Q: A valine flanked by a methionine and a leucine sits in one strand of the target, the L-rhamnose-binding lectin ELEL-1-like from Branchiostoma. The binder is a 92-residue minibinder with two helices.

Target sequence: MKTFVVLAFVLAAFFAPSEQLNIVTCEHRTMVLTCGAEEEMVVVAANYGRTSSSPCGGPIQNLRCYAGNSLRIVRNDCNGKSACRVTASNAVFGDPCVGTFKYLEVSYYCRRPL

Starting binder sequence: MSGLLSFSKEDIILAAILFVATIQVVKLLAKKEMREFKERRKRDEKAFGKELGEDLAETFDQQERQLKERLRRRVRRQFIINSIIFAITAAA

Computed backbone of the complex, before any changes:
């Protein structure tokens, strides 16, 4: 009786949300994203800029730095692939905040294709 | 009038066993996931290390740190949920 209730709550806990990978790559470096060979990546979020003082060193003039094209560019390069590379640079994303050392932050998950 | 009127010591003991068992399963799955990550890292560093060296290693270091922290949080969350469920069961 109560054991069925305990089992139900424990089983519900095993159905936690799907796991996402979050990668940060400093400006001037290349981000390498991988999944398993039979998996494809799905990019959920991306930003080239700076929203925190803790990643990567360098000058910080702005903590509200967003390149609006970030998600589109990373999705174009990476969605549906098992591996991809994206250079964290002004040449790729533009410079959303001059004078601030930037980073590329990407969130993605891997899934088996249908 | 039967069964539904009281909760026996046996029911509480079974709940405690399930509490511990589910924590151990989550820990074992976490160890398996970390082992699989390290095997993939070893393979990919061997295959691409010359061309991408420092950038590849930095990416895998970040992934490993995030995986460790995520797995630790998953075990802690399961413990908290199990503690709440057990407390409710014991109070009834």
């Amino acid at each position: 009786m109560k054991t069925f209730v305990v089992l139900a709550f424990v089983l519900a806990a095993f159905f936690a949300p799907s796991e996402q990978l979050n990668i940060v790559t400093c400006e001037h470096r290349t981000m390498v994203l991988t999944c398993g060979a039979e998996e494809e990546m799905v990019v959920v979020a991306a930003n080239y800029g700076r929203t925190s003082s803790s990643p990567c060193g360098g000058p910080i003039q702005n903590l509200r730095c967003y390149a609006g094209n970030s998600l589109r560019i990373v999705r174009n390069d990476c969605n549906g692939k098992s591996a991809c590379r994206v250079t964290a640079s002004n040449a790729v994303f533009g410079d959303p905040c001059v004078g601030t050392f930037k980073y590329l932050e990407v969130s993605y998950y891997c899934r088996r294709p249908l | 009038m039967s069964g539904l009127l009281s909760f026996s010591k046996e029911d509480i003991i079974l709940a405690a066993i399930l509490f511990v068992a589910t924590i151990q399963v989550v820990k074992l799955l976490a160890k398996k996931e970390m082992r699989e990550f390290k095997e993939r890292r070893k393979r990919d560093e061997k295959a691409f290390g010359k061309e991408l060296g420092e950038d590849l290693a930095e990416t895998f270091d970040q992934q490993e740190r995030q995986l460790k922290e995520r797995l630790r949080r998953r075990v802690r969350r399961q413990f908290i949920i199990n503690s709440i469920i057990f407390a409710i069961t014991a109070a009834a």

What is known about how they meet?

A: Every structure and binding outcome here is computed, and none is measured. The starting design has no reliable pose on the target. It serves as the template, against which each candidate is compared until a better one replaces it.

Q: Binder Gln62, in the second helix, therefore has no dependable contacts. Would Q62K be a step backward?

A: Yes, predicted binding worsens. The lysine candidate also lacks a reliable pose, so no particular contact explains the loss.

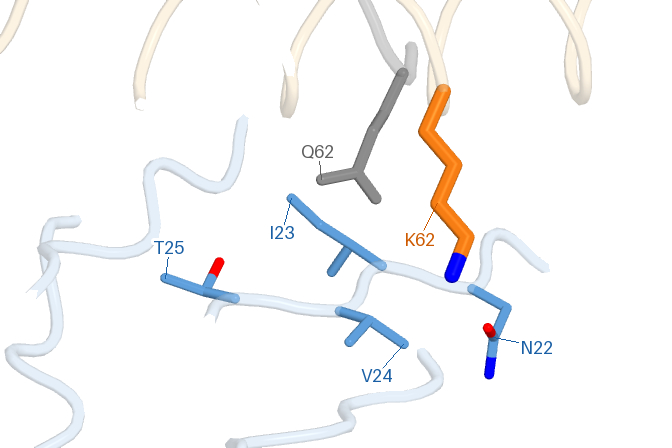
Q62K, with the old side chain in gray, the new one in orange, and target Asn22, Ile23, Val24 and Thr25 in blue. The close-ups each come from a single predicted structure, whose polar contacts are dashed; the discussion ignores those that don't recur across predictions.

Q: Gln66, a turn along that helix, has no assignable partner either. In the computational model, does Q66E tighten or loosen the complex?

A: It loosens the complex. Glutamate keeps the shape but adds a charge and loses a hydrogen-bond donor. Either could matter, though the pose is too uncertain to tell.

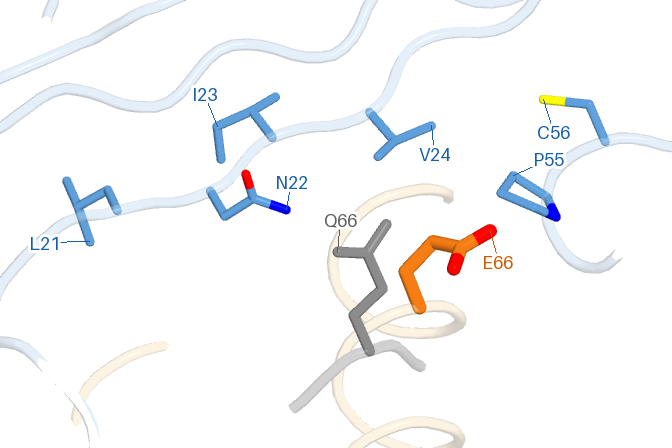
Q66E beside target Leu21, Asn22, Ile23 and Val24.

Q: Ala92 ends the binder in a loop, with no established contacts. In which direction does A92G push binding?

A: Nowhere; predicted binding stays put. The glycine makes no lasting contact with the target, which may be why losing a methyl group matters so little.

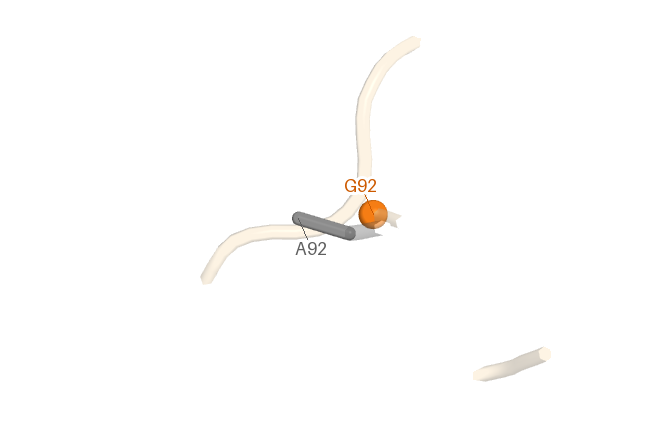
A92G, with the old binder laid onto the new pose and no target residue near enough to draw.

Q: Does A92L, which enlarges that same alanine, leave binding intact?

A: Yes, essentially untouched in the prediction. The extra hydrophobic bulk leaves the binder's placement unresolved.

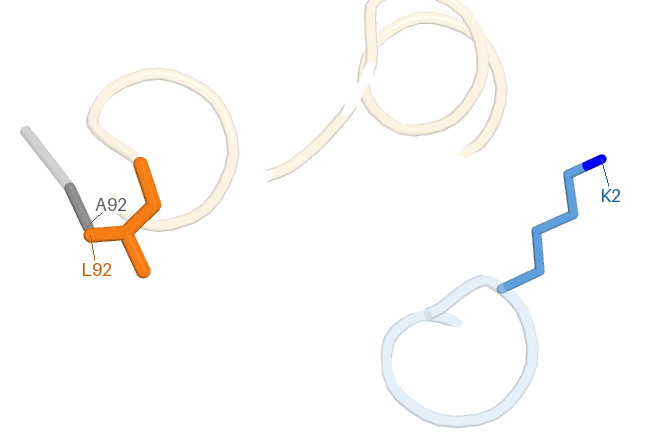
A92L with target Lys2.

Q: Binder Arg70 lies in the second helix, its partners uncertain. Is binding preserved in the R70K candidate?

A: Yes, predicted binding is essentially preserved. Lysine keeps the positive charge, and there is still no trustworthy pose to interpret.

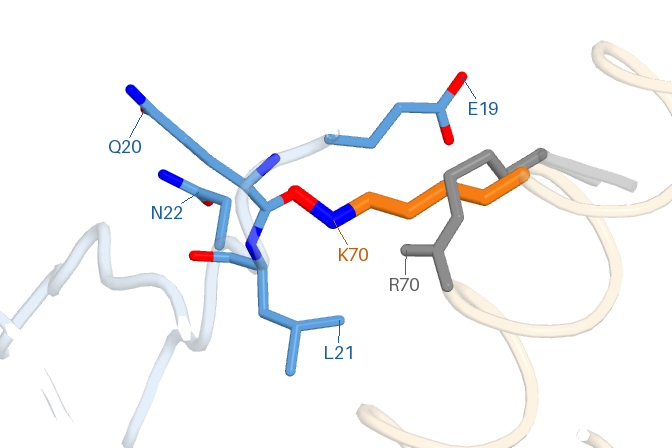
R70K near target Glu19, Gln20, Leu21 and Asn22.

Q: Leu52, in the binder's first helix, also lacks defined contacts. Would L52K be a step backward?

A: No, more like standing still, according to the model. The lysine finds no consistent partner, so its charge probably has little to act on.

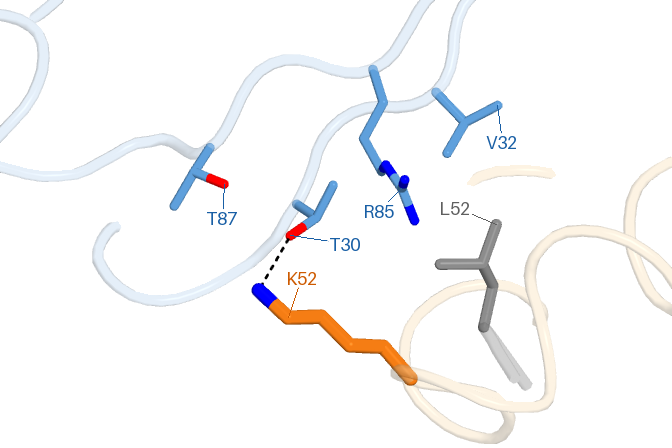
L52K with target Thr30, Val32, Arg85 and Thr87.

Q: Its neighbor Glu51 is equally hard to place. Does E51Q tighten or loosen the complex?

A: Neither; modelled binding is about the same. The neutral glutamine has no stable contact with the target.

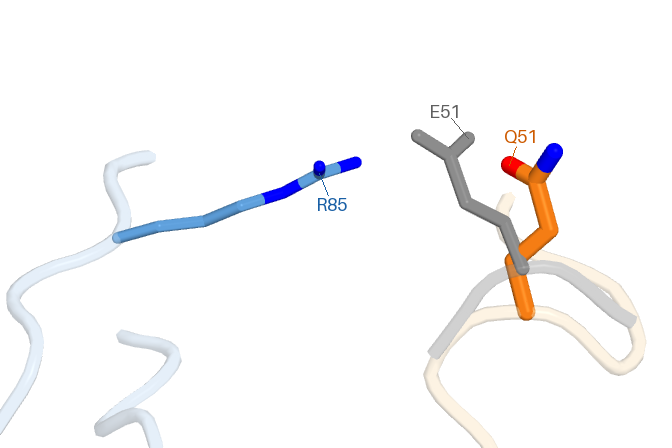
E51Q alongside target Arg85.

Q: Binder Phe7 sits in a loop, with no clear partner. In which direction does F7G push binding?

A: The prediction stays put. Glycine does not engage the target in any steady way, and the ring seems dispensable in this template.

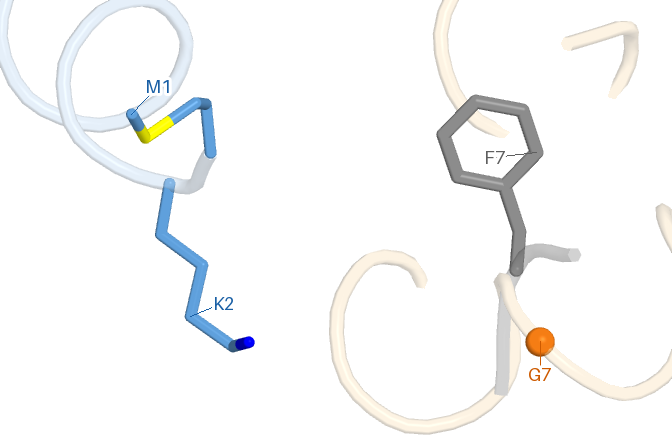
F7G with target Met1 and Lys2.

Q: Binder Glu54, in the second helix, has no settled contacts. Does shortening it with E54D leave binding intact?

A: Yes, computed binding is essentially untouched. The charge is retained and the pose remains doubtful. The starting design is still the template.

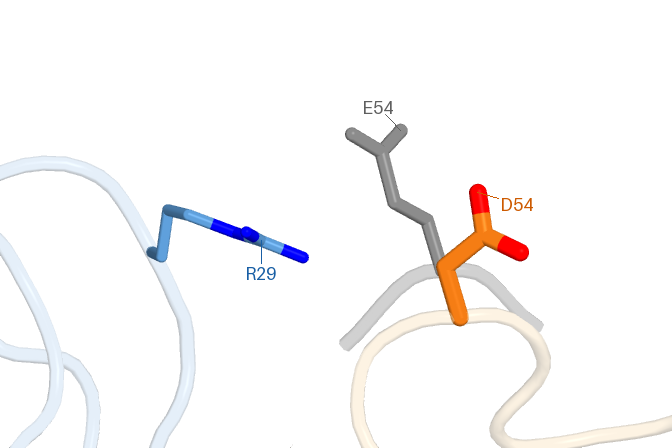
E54D with target Arg29.

Q: Thr59, in the same helix, has no reliable contacts either. Is binding preserved in the T59S candidate?

A: Preserved and improved, in the prediction, and a credible pose emerges. Ser59 rests against target Val32, that strand valine, and hydrogen bonds to its backbone. Serine keeps threonine's hydroxyl but drops its methyl group, which plausibly lets the helix approach the strand more closely. T59S joins the template.

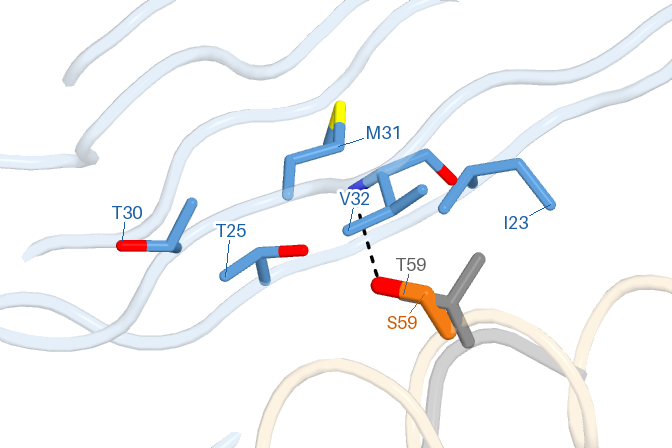
T59S among target Ile23, Thr25, Thr30, Met31 and Val32.

Q: In this template, binder Gln66 lies against target Asn22 and hydrogen bonds to its backbone. Would Q66Y be a step backward?

A: Yes, predicted binding worsens. The tyrosine leans on target Val24 instead, and the pose shifts. Binder Asp44 and Phe48 gain contacts with target Thr34, but binder Arg40, Glu51 and Asp55 lose contacts with target Cys35, Arg85 and Arg29, respectively. Since glutamate also fares worse here, the position probably favors a slim, neutral amide that can pair with backbone.

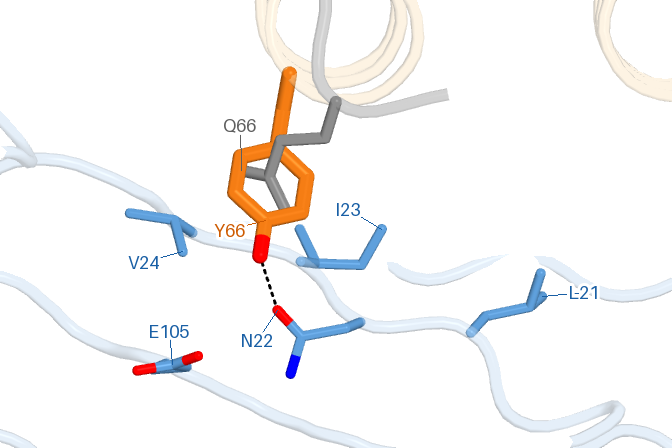
Q66Y with target Leu21, Asn22, Ile23, Val24 and Glu105.

Q: Binder Gln62 touches target Ile23 and Val24 and hydrogen bonds to the Val24 backbone. In the model, does Q62V tighten or loosen the complex?

A: It loosens the complex. The new valine only grazes target Val24, and the binder shifts, with the same gains and losses elsewhere as for Q66Y. A short hydrocarbon side chain cannot supply the hydrogen bond, which is a likely cause.

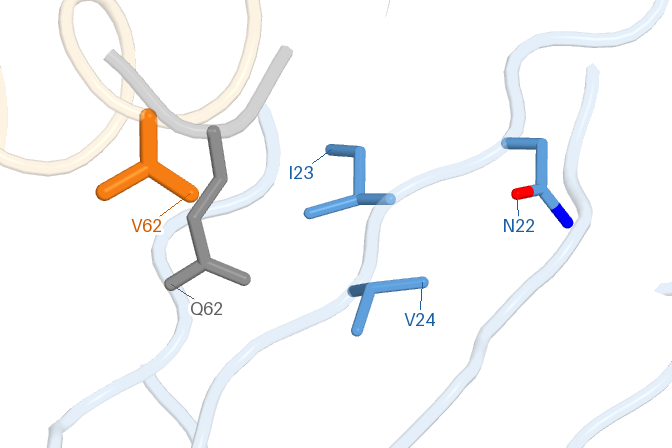
Q62V beside target Asn22, Ile23 and Val24.

Q: Leucine is nearer in length to that glutamine. Does Q62L leave binding intact?

A: No, it impairs predicted binding, and the binder no longer has a dependable pose. Lysine, valine and leucine all fall short at position 62, suggesting that neither length nor hydrophobicity substitutes for the amide.

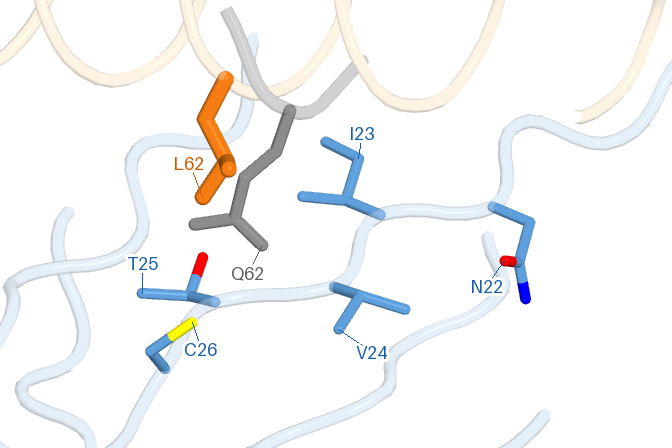
Q62L with the target stretch from Asn22 to Cys26.

Q: Binder Arg70 rests against target Glu19, a loop residue. Is binding preserved in the R70H candidate?

A: Preserved and greatly improved, the model predicts. His70 keeps the Glu19 contact and adds a hydrogen bond to the backbone of target Gln20. Elsewhere, binder Gln63 gains a hydrogen bond to target Tyr108 and binder Arg74 meets Glu19, while binder Arg40 and Gln78 lose touch with target Cys35 and Ala13, respectively.

The compact ring may hold a polar atom at a suitable distance from the backbone, something a long, flexible side chain does less readily. That fits the neutral R70K result, although its template differs. R70H is carried forward with T59S.

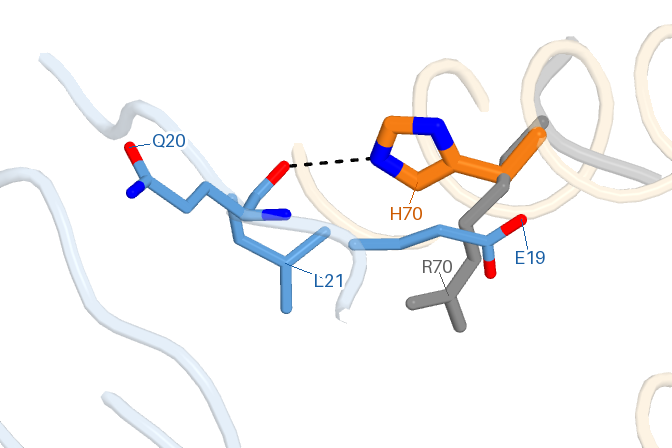
R70H next to target Glu19, Gln20 and Leu21.

Q: Binder Ser59 still contacts target Val32 and bonds to its backbone. In which direction does S59F push binding?

A: Steeply downward in the prediction, and no reliable pose remains. Phenylalanine removes the hydroxyl and probably crowds the strand. With serine also ahead of threonine, space here appears to be tight.

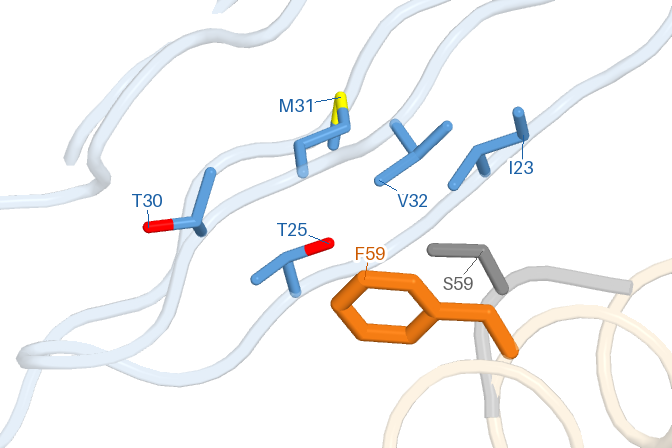
S59F among target Ile23, Thr25, Thr30, Met31 and Val32.

Q: Binder Glu51 forms a salt bridge with target Arg85. Does E51L leave binding intact?

A: No, it impairs computed binding. Leucine merely brushes Arg85, and binder Leu52, Arg74 and Arg77 lose contacts with target Thr30, Glu19 and the Phe15 backbone, respectively. Losing the charge pair is a likely reason. E51Q removes the charge without a cost, but in a template with no established bridge to lose; glutamine also stays polar.

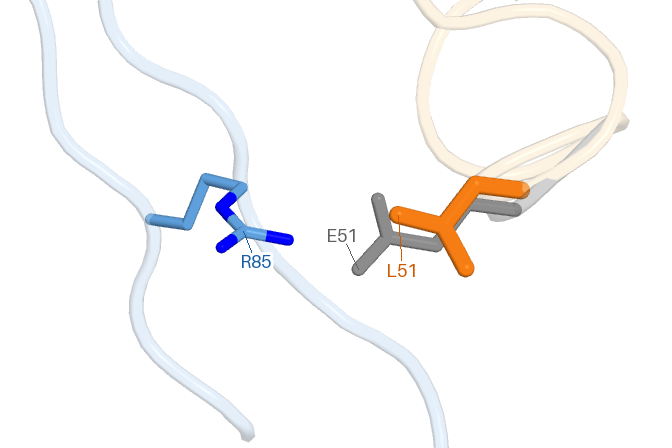
E51L alongside target Arg85.

Q: Binder Asp44, in the first helix, makes only glancing contact with target Thr34. Would D44F be a step backward?

A: No, a predicted step forward. Phe44 settles against target Thr34 and Ala83, whose small side chains plausibly offer a shelf better suited to a ring than to a short acid. Binder Arg40 gains a hydrogen bond to Thr34 and contact with target Cys35, and binder Phe7 meets target Phe4. In exchange, binder Leu18 and Gln62 lose packing against target Val5 and Val24, respectively, and the bond from binder Gln63 to target Tyr108 goes. D44F enters the template.

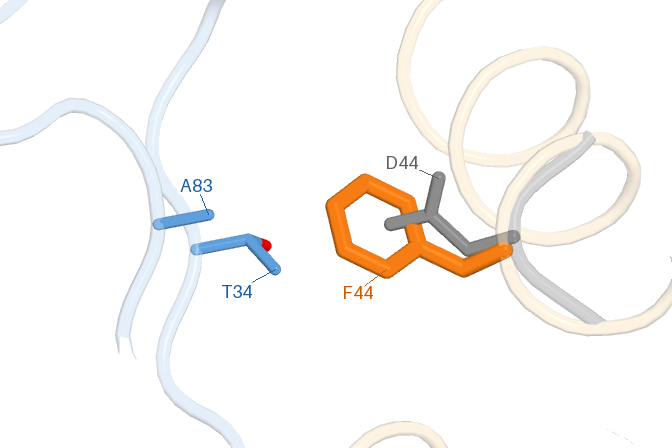
D44F with target Thr34 and Ala83.

Q: Binder Glu54 only skims target Arg29. Does E54Q tighten or loosen the complex?

A: Neither; modelled binding is about the same. Glutamine skims Arg29 too, so this charge probably contributes little. Binder Ala15, Leu18 and Gln63 gain contacts with target Phe9, Val5 and Tyr108, respectively, without a clear benefit. The template keeps Glu54.

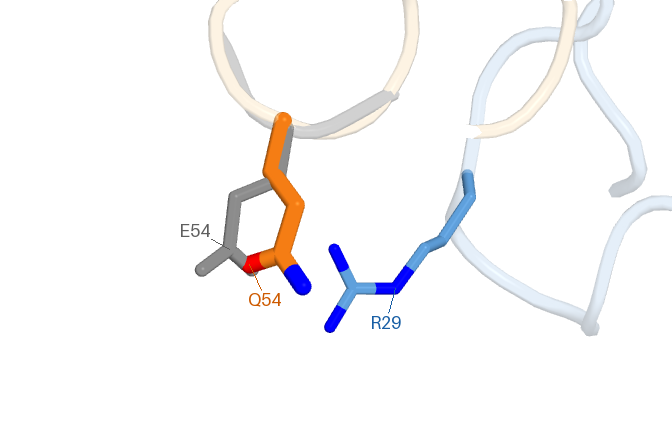
E54Q with target Arg29.

Q: Which design comes out best overall?

A: The one combining T59S, R70H and D44F. It is predicted to bind far better than the starting design, with a well-defined interface.

Final binder sequence: MSGLLSFSKEDIILAAILFVATIQVVKLLAKKEMREFKERRKRFEKAFGKELGEDLAESFDQQERQLKEHLRRRVRRQFIINSIIFAITAAA

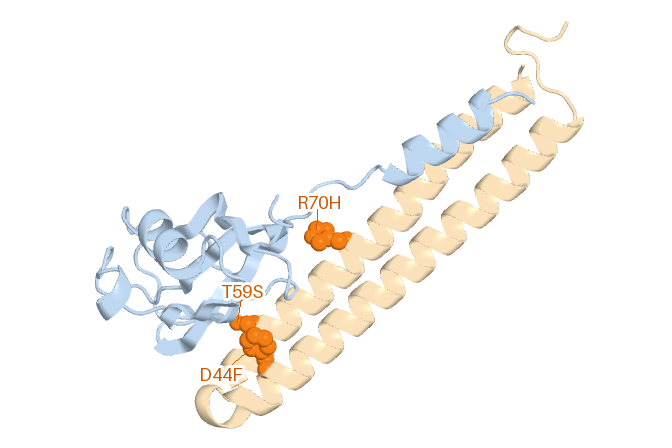
The whole final complex, with the target in pale blue, the binder in pale orange, and the side chains from D44F, T59S and R70H as orange spheres.

Q: So what does this target want from a binder?

A: The predictions favor a helix that offers polar side chains to the backbone of the target's strands. Binder Ser59, Gln62, Gln66 and His70 bond to the backbone of target Val32, Val24, Asn22 and Gln20, respectively. Among the residues compared, that means a small hydroxyl-bearing side chain at 59, glutamine amides at 62 and 66, and histidine at 70. On the first helix, the model favors an aromatic ring at 44, over target Thr34 and Ala83, and an acid at 51, facing target Arg85.

Other modelled contacts are not tested by mutation. Binder Gln63 bonds to target Thr34 and the Val32 backbone, and binder Asp55 and Arg74 form salt bridges with target Arg29 and Glu19. Binder Leu18, Ile81 and Ile85 cover the target's hydrophobic helix around Phe9.

The predictions argue against bulk at binder position 59, against trading the amides at 62 and 66 for charged or hydrophobic groups, and against leucine at 51. Conservative changes at 54, and changes at the tail of the starting design, make little predicted difference.